# Fitting a minibinder to a bacterial bAvd-like protein

How does a small protein grip a surface that mixes greasy side chains, flexible positive charges and stretches of nearly bare backbone? Covering nonpolar atoms is favorable, but each polar group that loses its water needs a new partner. That is the problem posed by this mostly helical site on a bacterial bAvd-like domain-containing protein.

Target sequence: MQNFTPPPRAPAVLVKARESYSLWFKIIADFPKIYRQNLGGKIEGYFLELLENIFVSLYLSGDQKLRRLVICISKLDGVKFFLQLAWENKCIPNEKYTALSAHLDEVGRMLGGWKKGLEAKTPPRQPRGETLSCGATKRRL

Starting binder, 84 residues: MSERVEKIFEEFKKAMEEFEEEVDDNPEKIRKIWEKYEPIFEELARKAKEEFTEEEKEELVRRLEYDDGVGFMGDLGFEELILQ

In silico complex, binder last:
Amino acid sequence: MQNFTPPPRAPAVLVKARESYSLWFKIIADFPKIYRQNLGGKIEGYFLELLENIFVSLYLSGDQKLRRLVICISKLDGVKFFLQLAWENKCIPNEKYTALSAHLDEVGRMLGGWKKGLEAKTPPRQPRGETLSCGATKRRL
Amino acid sequence: MSERVEKIFEEFKKAMEEFEEEVDDNPEKIRKIWEKYEPIFEELARKAKEEFTEEEKEELVRRLEYDDGVGFMGDLGFEELILQ
């Protein structure tokens, strides 16, 4: 990987996820005080984990990247669930909820496509090749 | 001009959307479904490699990496195929 690839632009999914967080950042500022530390904090926590896991997945490969993408999708689902709950309880204006929800749906499509493409190209890791435990396993590594 | 870049980009995007829809319908067949779509992506990359100027290739790669749900093409090797 020393092939002098130019510095990557932030991938579309990370750009969209950061834009989503910026919308949330404005929402939490006006969140009802009595719910801000609990429900607002839960949403914030899932959001930050989503961002962190997307960022980390950029530097992984193969099966490790696939596993991290599953975590990304799980965190996104958490954001969406608690965001909807907050909206149902009047914590978020309709226009802001609709805008943020659309951004999160797009992040979800990007994460899903990323995982699907990588999964399709990555061969299944079936443990059928462990038969070499009889002797010349792998040259003794 | 960027008209042919836009056309190829839209073909990538459409093929990816179709791939994703087929996978959603039959997730366990993802590798078989990929065998159907990989040649389509490879042909699109080959057209760009053979027909585009270097500036057009760079524009297409930026669109594939930055815009929309196709931003993972580098992980799949198609950006390298285009720029090669």

All structures and binding effects here are computed, and none is measured. Each design is made from the running best and compared with it, beginning with the starting binder.

## 1. M16F

Q: M16, in the binder's first helix, rests on target G113. What does an aromatic ring do here?

A: M16F outperforms the start by a wide margin in silico and becomes the running best. F16 covers target G113 and G117. Glycines one turn apart leave a flat patch on a helix, which probably suits a ring.

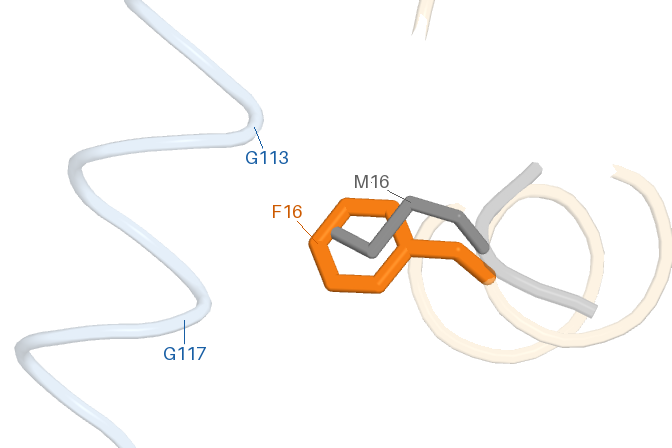
M16F beside target G113 and G117, with the old side chain gray, the new one orange and target residues blue. These views use one predicted model apiece and draw its polar contacts as dashes; the description keeps to bonds found in a majority of the models.

## 2. R31M

Q: In helix 2, binder R31 touches target A120 and P124 and hydrogen-bonds to the backbone of T122. Can methionine stand in?

A: R31M ranks far worse, and no reliable binding pose emerges. Methionine is long and flexible, but its side chain donates no hydrogen bonds, which may be what this target loop requires.

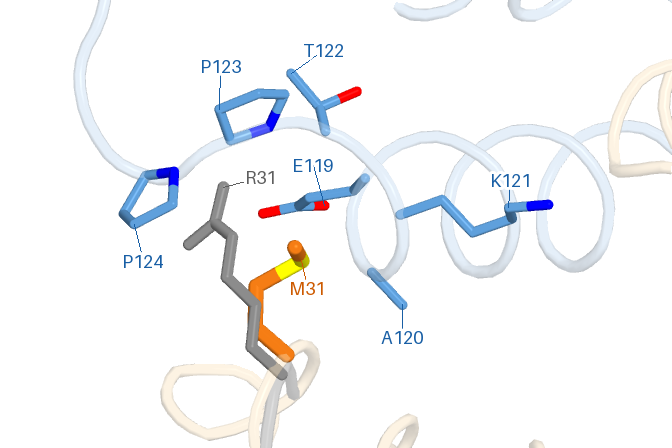
R31M overlaid on the earlier design's pose, near target A120, T122 and P124.

## 3. E20L

Q: Binder E20, in helix 1, lies against target K116 and forms a salt bridge with it. How does uncharged leucine compare?

A: E20L ranks better and is carried forward. L20 contacts target G113 and K116, plausibly giving the glycine and the lysine's carbon stem a more suitable nonpolar cover. The binder also shifts, bringing its Y66 and D67 to target R9 and its F72 to target P11, so the benefit may not be purely local.

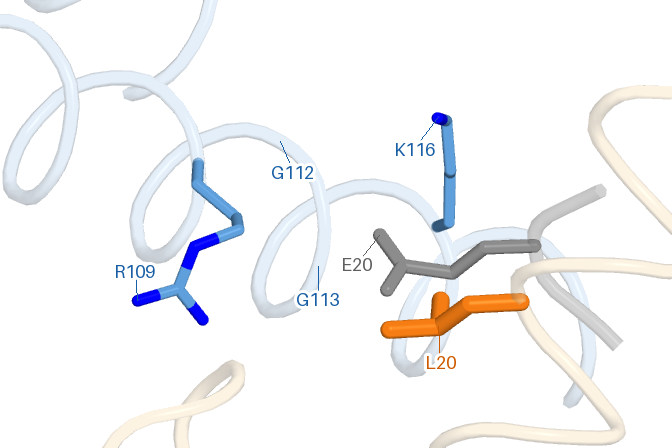
E20L with target R109, G112, G113 and K116.

## 4. F16G

Q: Binder F16 spans target G113 and G117. What happens when its side chain is removed?

A: F16G underperforms heavily in silico. G16 makes no lasting contact with the target. The likely cost is losing the ring over the glycine patch, though glycine may also loosen the binder's helix.

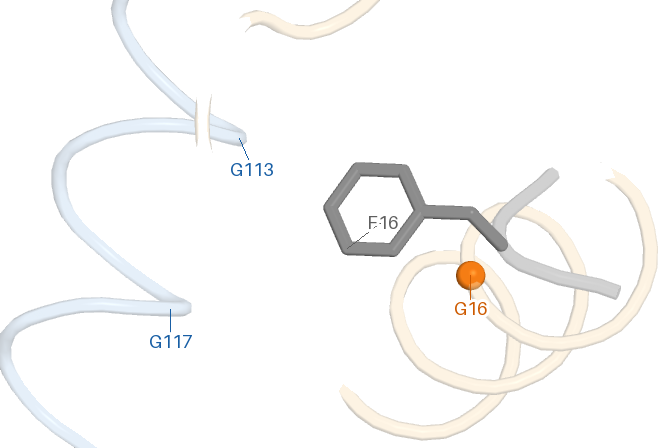
F16G opposite target G113 and G117.

## 5. Y66H and D68E

Q: Binder Y66, in helix 3, lies along target R9, A10 and P11 and shares a backbone hydrogen bond with A12, which binder loop residue D68 grazes. How do histidine and glutamate fare in their places?

A: Together they rank far worse. H66 touches only target A10, hydrogen-bonding to its backbone, while E68 sits near the negative target E106. Reduced packing and charge repulsion could both contribute.

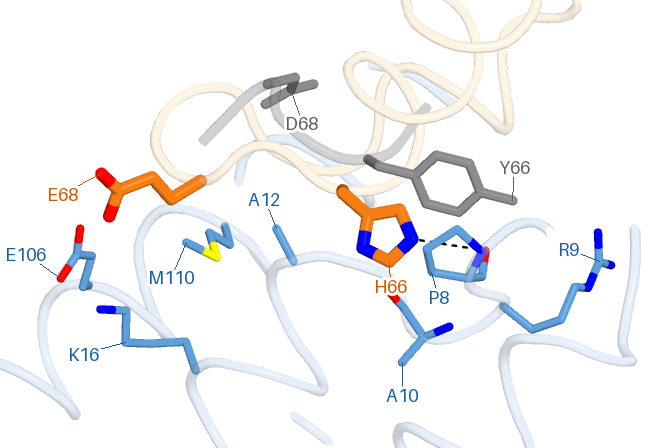
Y66H and D68E with target R9, A10, A12 and E106.

## 6. V23Q

Q: Binder V23, in helix 1, leans on target K116. Does a longer, polar glutamine suit that spot?

A: V23Q ranks far below the running best, and its placement on the target is uncertain. A compact nonpolar group probably fits beside the lysine's stem better than an amide that needs hydrogen-bond partners.

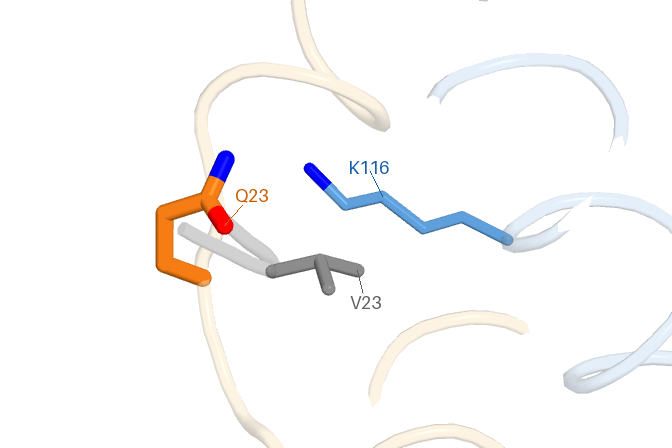
V23Q superimposed on the earlier design's pose, beside target K116.

## 7. F72A

Q: From helix 4, binder F72 reaches target P11, L58 and W114. What follows from trimming it to alanine?

A: F72A underperforms in silico. A72 keeps only the contact with target W114, suggesting that the ring's reach helps bridge these separate nonpolar parts of the target.

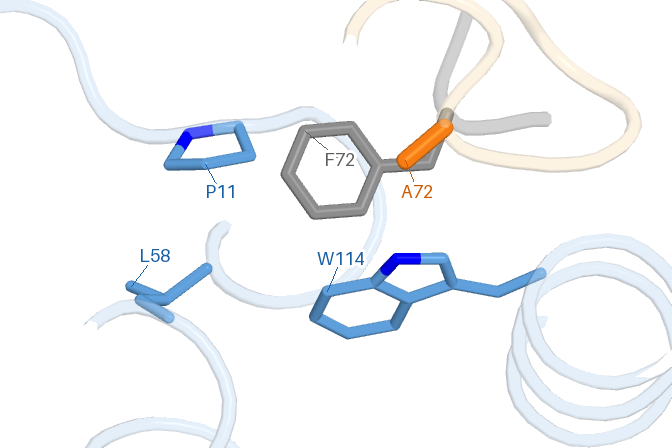
F72A among target P11, L58 and W114.

## 8. I30L

Q: Binder I30, in helix 2, sits against target K116 and A120. Is its isomer leucine interchangeable with it?

A: I30L ranks far worse, with no dependable pose to inspect. The two residues match in size and greasiness, so the position of the branch may matter, either against the target or within the binder's fold.

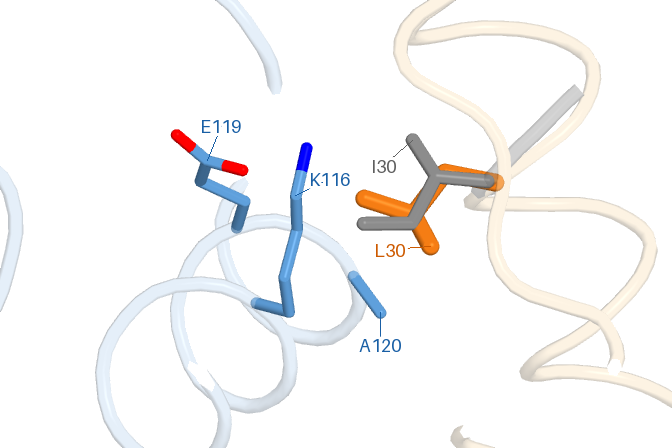
I30L near target K116, E119 and A120.

## 9. I30M

Q: What if the same isoleucine, resting on target K116 and A120, becomes an unbranched methionine?

A: This design also underperforms sharply in silico and cannot be placed with confidence. Taken with leucine, it points to a preference for isoleucine's shape, which branches close to the backbone.

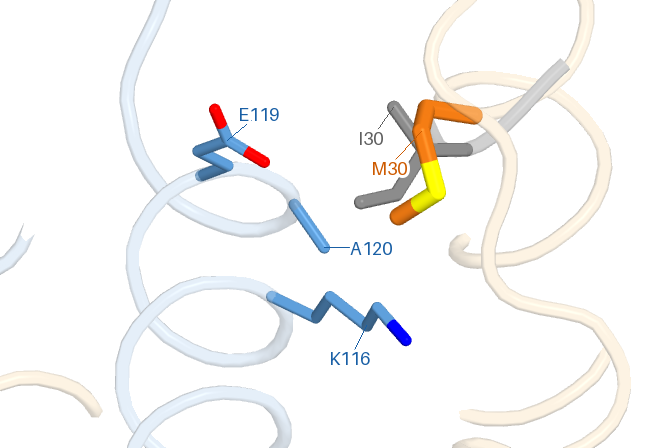
I30M laid over the earlier design's pose, with target K116, E119 and A120.

## 10. D75E

Q: Binder D75, in helix 4, forms a salt bridge with target K65 and both touches and hydrogen-bonds to target W114. What does one extra carbon do?

A: D75E ranks worse. E75 makes the same interactions, so the contacts do not explain the drop. Holding a more flexible side chain in place might cost more.

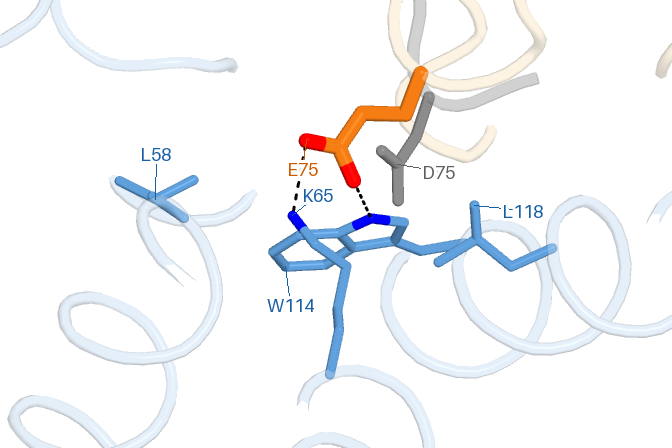
D75E with target L58, K65, W114 and L118.

## 11. Y66F and F72V

Q: Binder Y66 runs along target R9 to A12, and binder F72 meets target P11, L58 and W114. What if the first loses its hydroxyl and the second shrinks to valine?

A: The pair underperforms in silico. F66 preserves the tyrosine's contacts, whereas V72 reaches only target W114. The resemblance to F72A makes the valine the likelier cause, though neither change is tested alone.

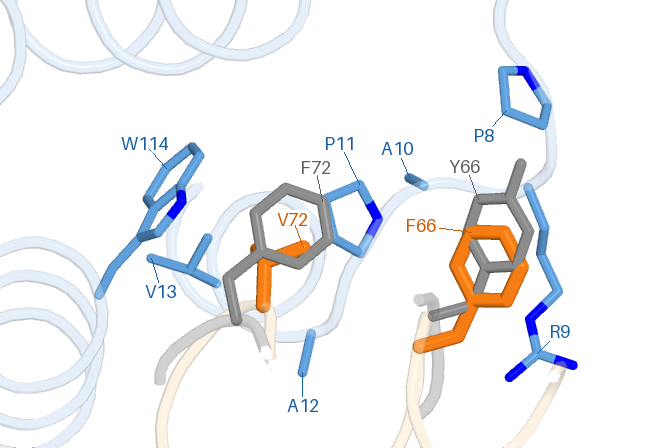
Y66F and F72V with target R9, A10, P11, A12 and W114.

## 12. L76W

Q: Binder L76, in helix 4, nestles against target G117, L118 and K121, and its backbone hydrogen-bonds to that lysine. How does a bulky tryptophan do?

A: L76W ranks worse than the running best. W76 retains target G117 and K121 but loses L118, and binder F16 comes off target G117. The larger ring may disturb the fit around the glycine patch.

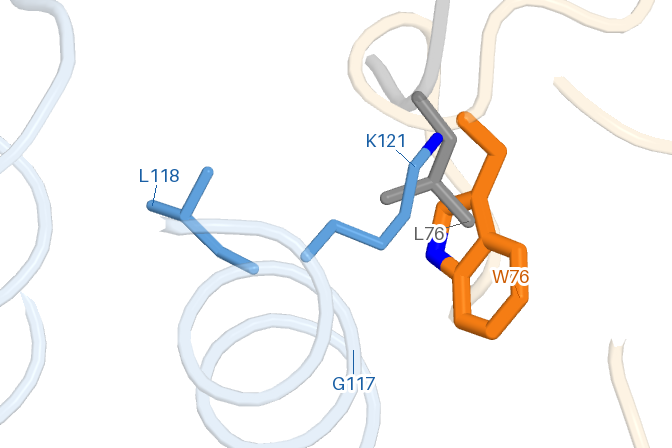
L76W against target G117, L118 and K121.

## 13. E65L and G69T

Q: Binder E65, in helix 3, just brushes target P11, and binder loop residue G69 skims target A12 and M110. What do leucine and threonine bring?

A: This design outperforms the running best in silico, and both changes are kept. L65 lies against target R9, while T69 only grazes target M110. Binder F72 gains target M110 and G113, although binder Y66 and D67 let go of target R9. Improved nonpolar packing is a plausible reason, but neither change can be credited separately.

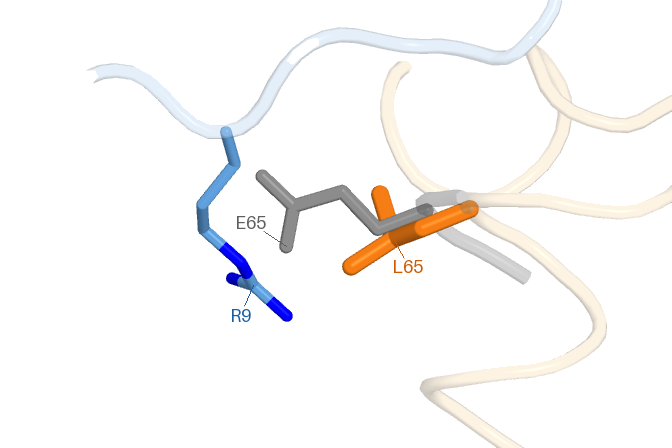
E65L beside target R9.

## 14. E28I

Q: Binder E28 sits in a loop and has no regular contact with the target. Does isoleucine make a difference?

A: E28I ranks about the same and is not adopted. I28 also stays clear of the target, which probably explains the tie, although some contacts rearrange elsewhere.

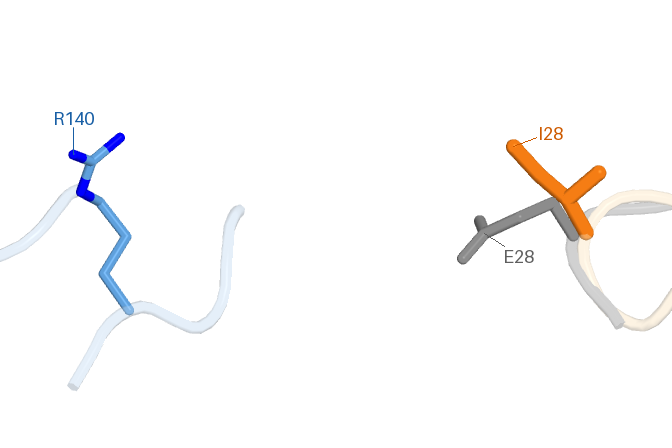
E28I shown with target R140.

## 15. R31D and Y66I

Q: Binder R31 still meets target A120, P124 and the T122 backbone, while binder Y66 now only brushes target A12. What happens with aspartate and isoleucine, respectively?

A: The design ranks far worse and yields no trustworthy pose. Aspartate is short and cannot replace arginine as a hydrogen-bond donor. That explanation would agree with R31M, but Y66I may contribute too.

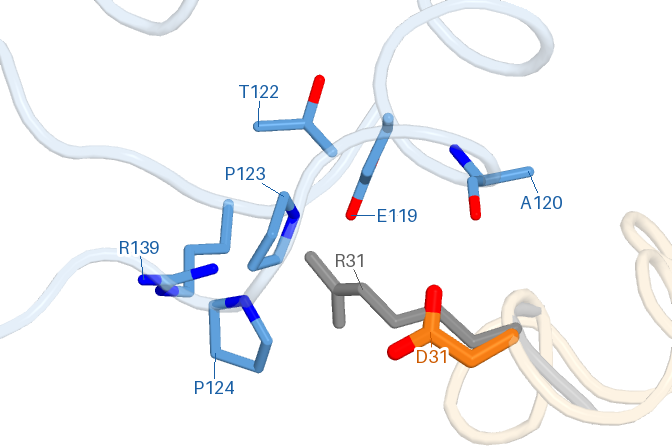
R31D placed on the earlier design's pose, near target A120, T122 and P124.

## 16. D68N

Q: Binder loop residue D68 makes only glancing contact with target M110. What if its acid becomes a neutral amide?

A: D68N underperforms in silico. N68 lightly touches target K16 and M110, which offers no clear explanation. The negative charge may help at longer range, since this site is rich in lysine and arginine.

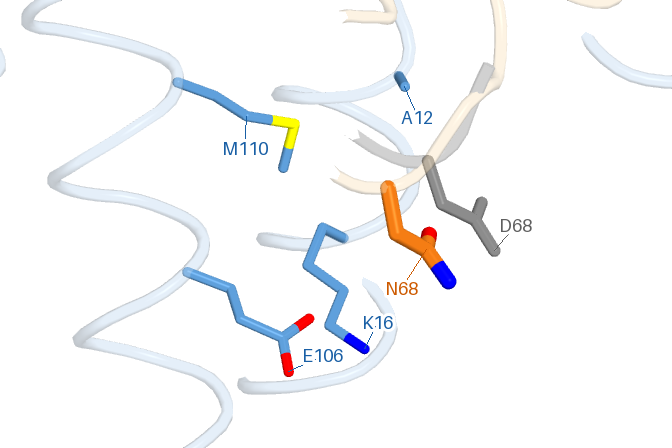
D68N with target A12, K16, E106 and M110.

## 17. R31K and L76A

Q: Binder R31 engages target A120, T122 and P124, and binder L76 covers target G117 and L118 while bonding to K121 through its backbone. Can lysine and alanine fill these roles?

A: The combination ranks far worse, and the binder shifts. K31 hydrogen-bonds to the target backbone at E119, A120 and T122, and A76 keeps its backbone bond, but both lose their predecessors' packing. Hydrogen bonds alone seem insufficient, though the cost cannot be divided between the changes.

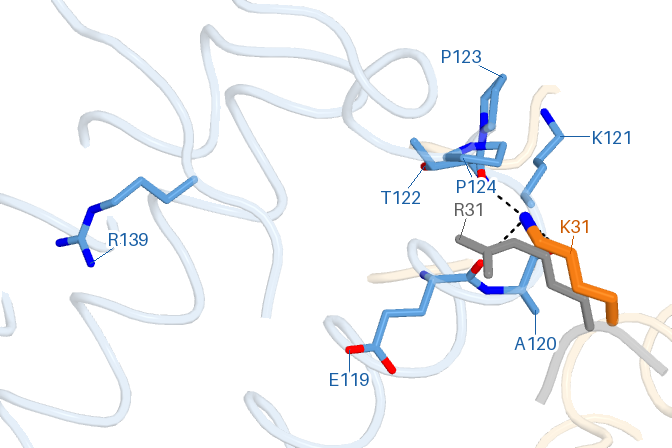
R31K with target E119, A120, T122 and P124.

## 18. R31E and G71L

Q: Binder G71 sits at the fringe of target P11, A12 and M110. What if it becomes leucine while binder R31, on target A120, T122 and P124, becomes glutamate?

A: In silico, the pair underperforms by a large margin. In an altered pose, E31 touches target P123 without bonding to T122, L71 merely grazes target M110, and binder F16 loses target G117. Removing the arginine is a likely cause, with leucine's share unknown.

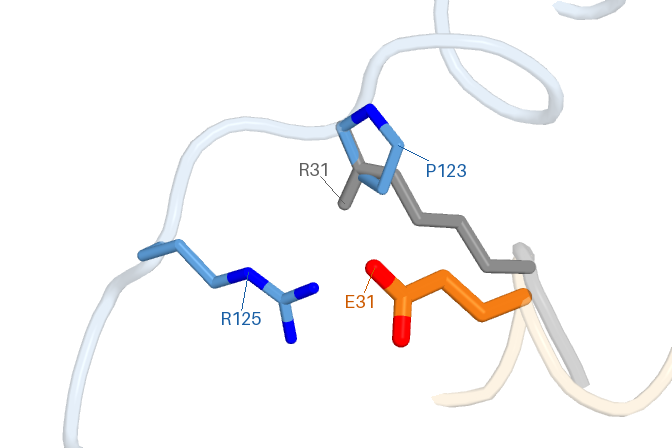
R31E with the old binder overlaid on the new pose, near target P123 and R125.

## What this target wants from a binder

The overall best is design 13, which carries M16F, E20L, E65L and G69T. It ranks far better than the start, and its interface is predicted with confidence.

Final sequence: MSERVEKIFEEFKKAFEEFLEEVDDNPEKIRKIWEKYEPIFEELARKAKEEFTEEEKEELVRRLLYDDTVGFMGDLGFEELILQ

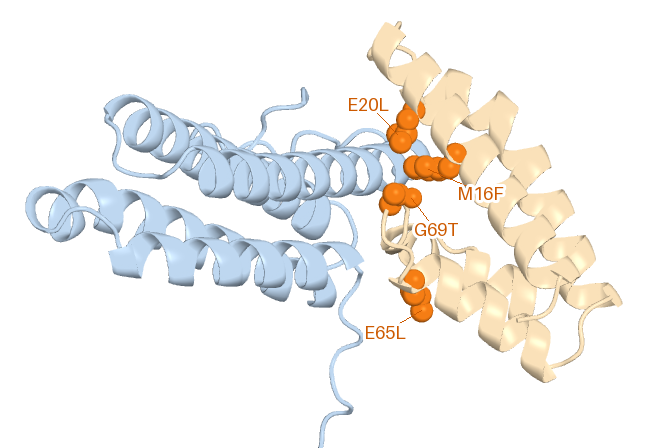
The whole final complex, with the target pale blue, the binder pale orange and side chains that differ from the start as orange spheres.

The predictions favor a closely fitted nonpolar cover for the target helix from G113 to K121. On the binder, that means a phenylalanine at 16 over the glycines, leucines at 20 and 76, a compact valine at 23 and isoleucine at 30. Binder F19 and W34 add contacts with target A120, though neither is varied. A ring at binder position 72, beside target W114, is preferred to smaller groups, and binder L65 and T69 are supported only as a pair.

Polar contacts complete the modelled interface. The predictions favor arginine at binder position 31, where it both packs against the target and bonds to its backbone, and aspartate at 75, facing target K65 and W114. Aspartate is also preferred at binder position 68, for less clear reasons. Binder D24 and E79, both untested, form salt bridges with target K116 and R9, respectively.

For predicted binding, avoid replacing the binder's R31, shrinking its rings at 16 and 72, putting a longer polar group at 23 or enlarging 76 to tryptophan. Even changes that look conservative, such as I30L and D75E, rank worse here, so side-chain shape deserves as much attention as chemical class.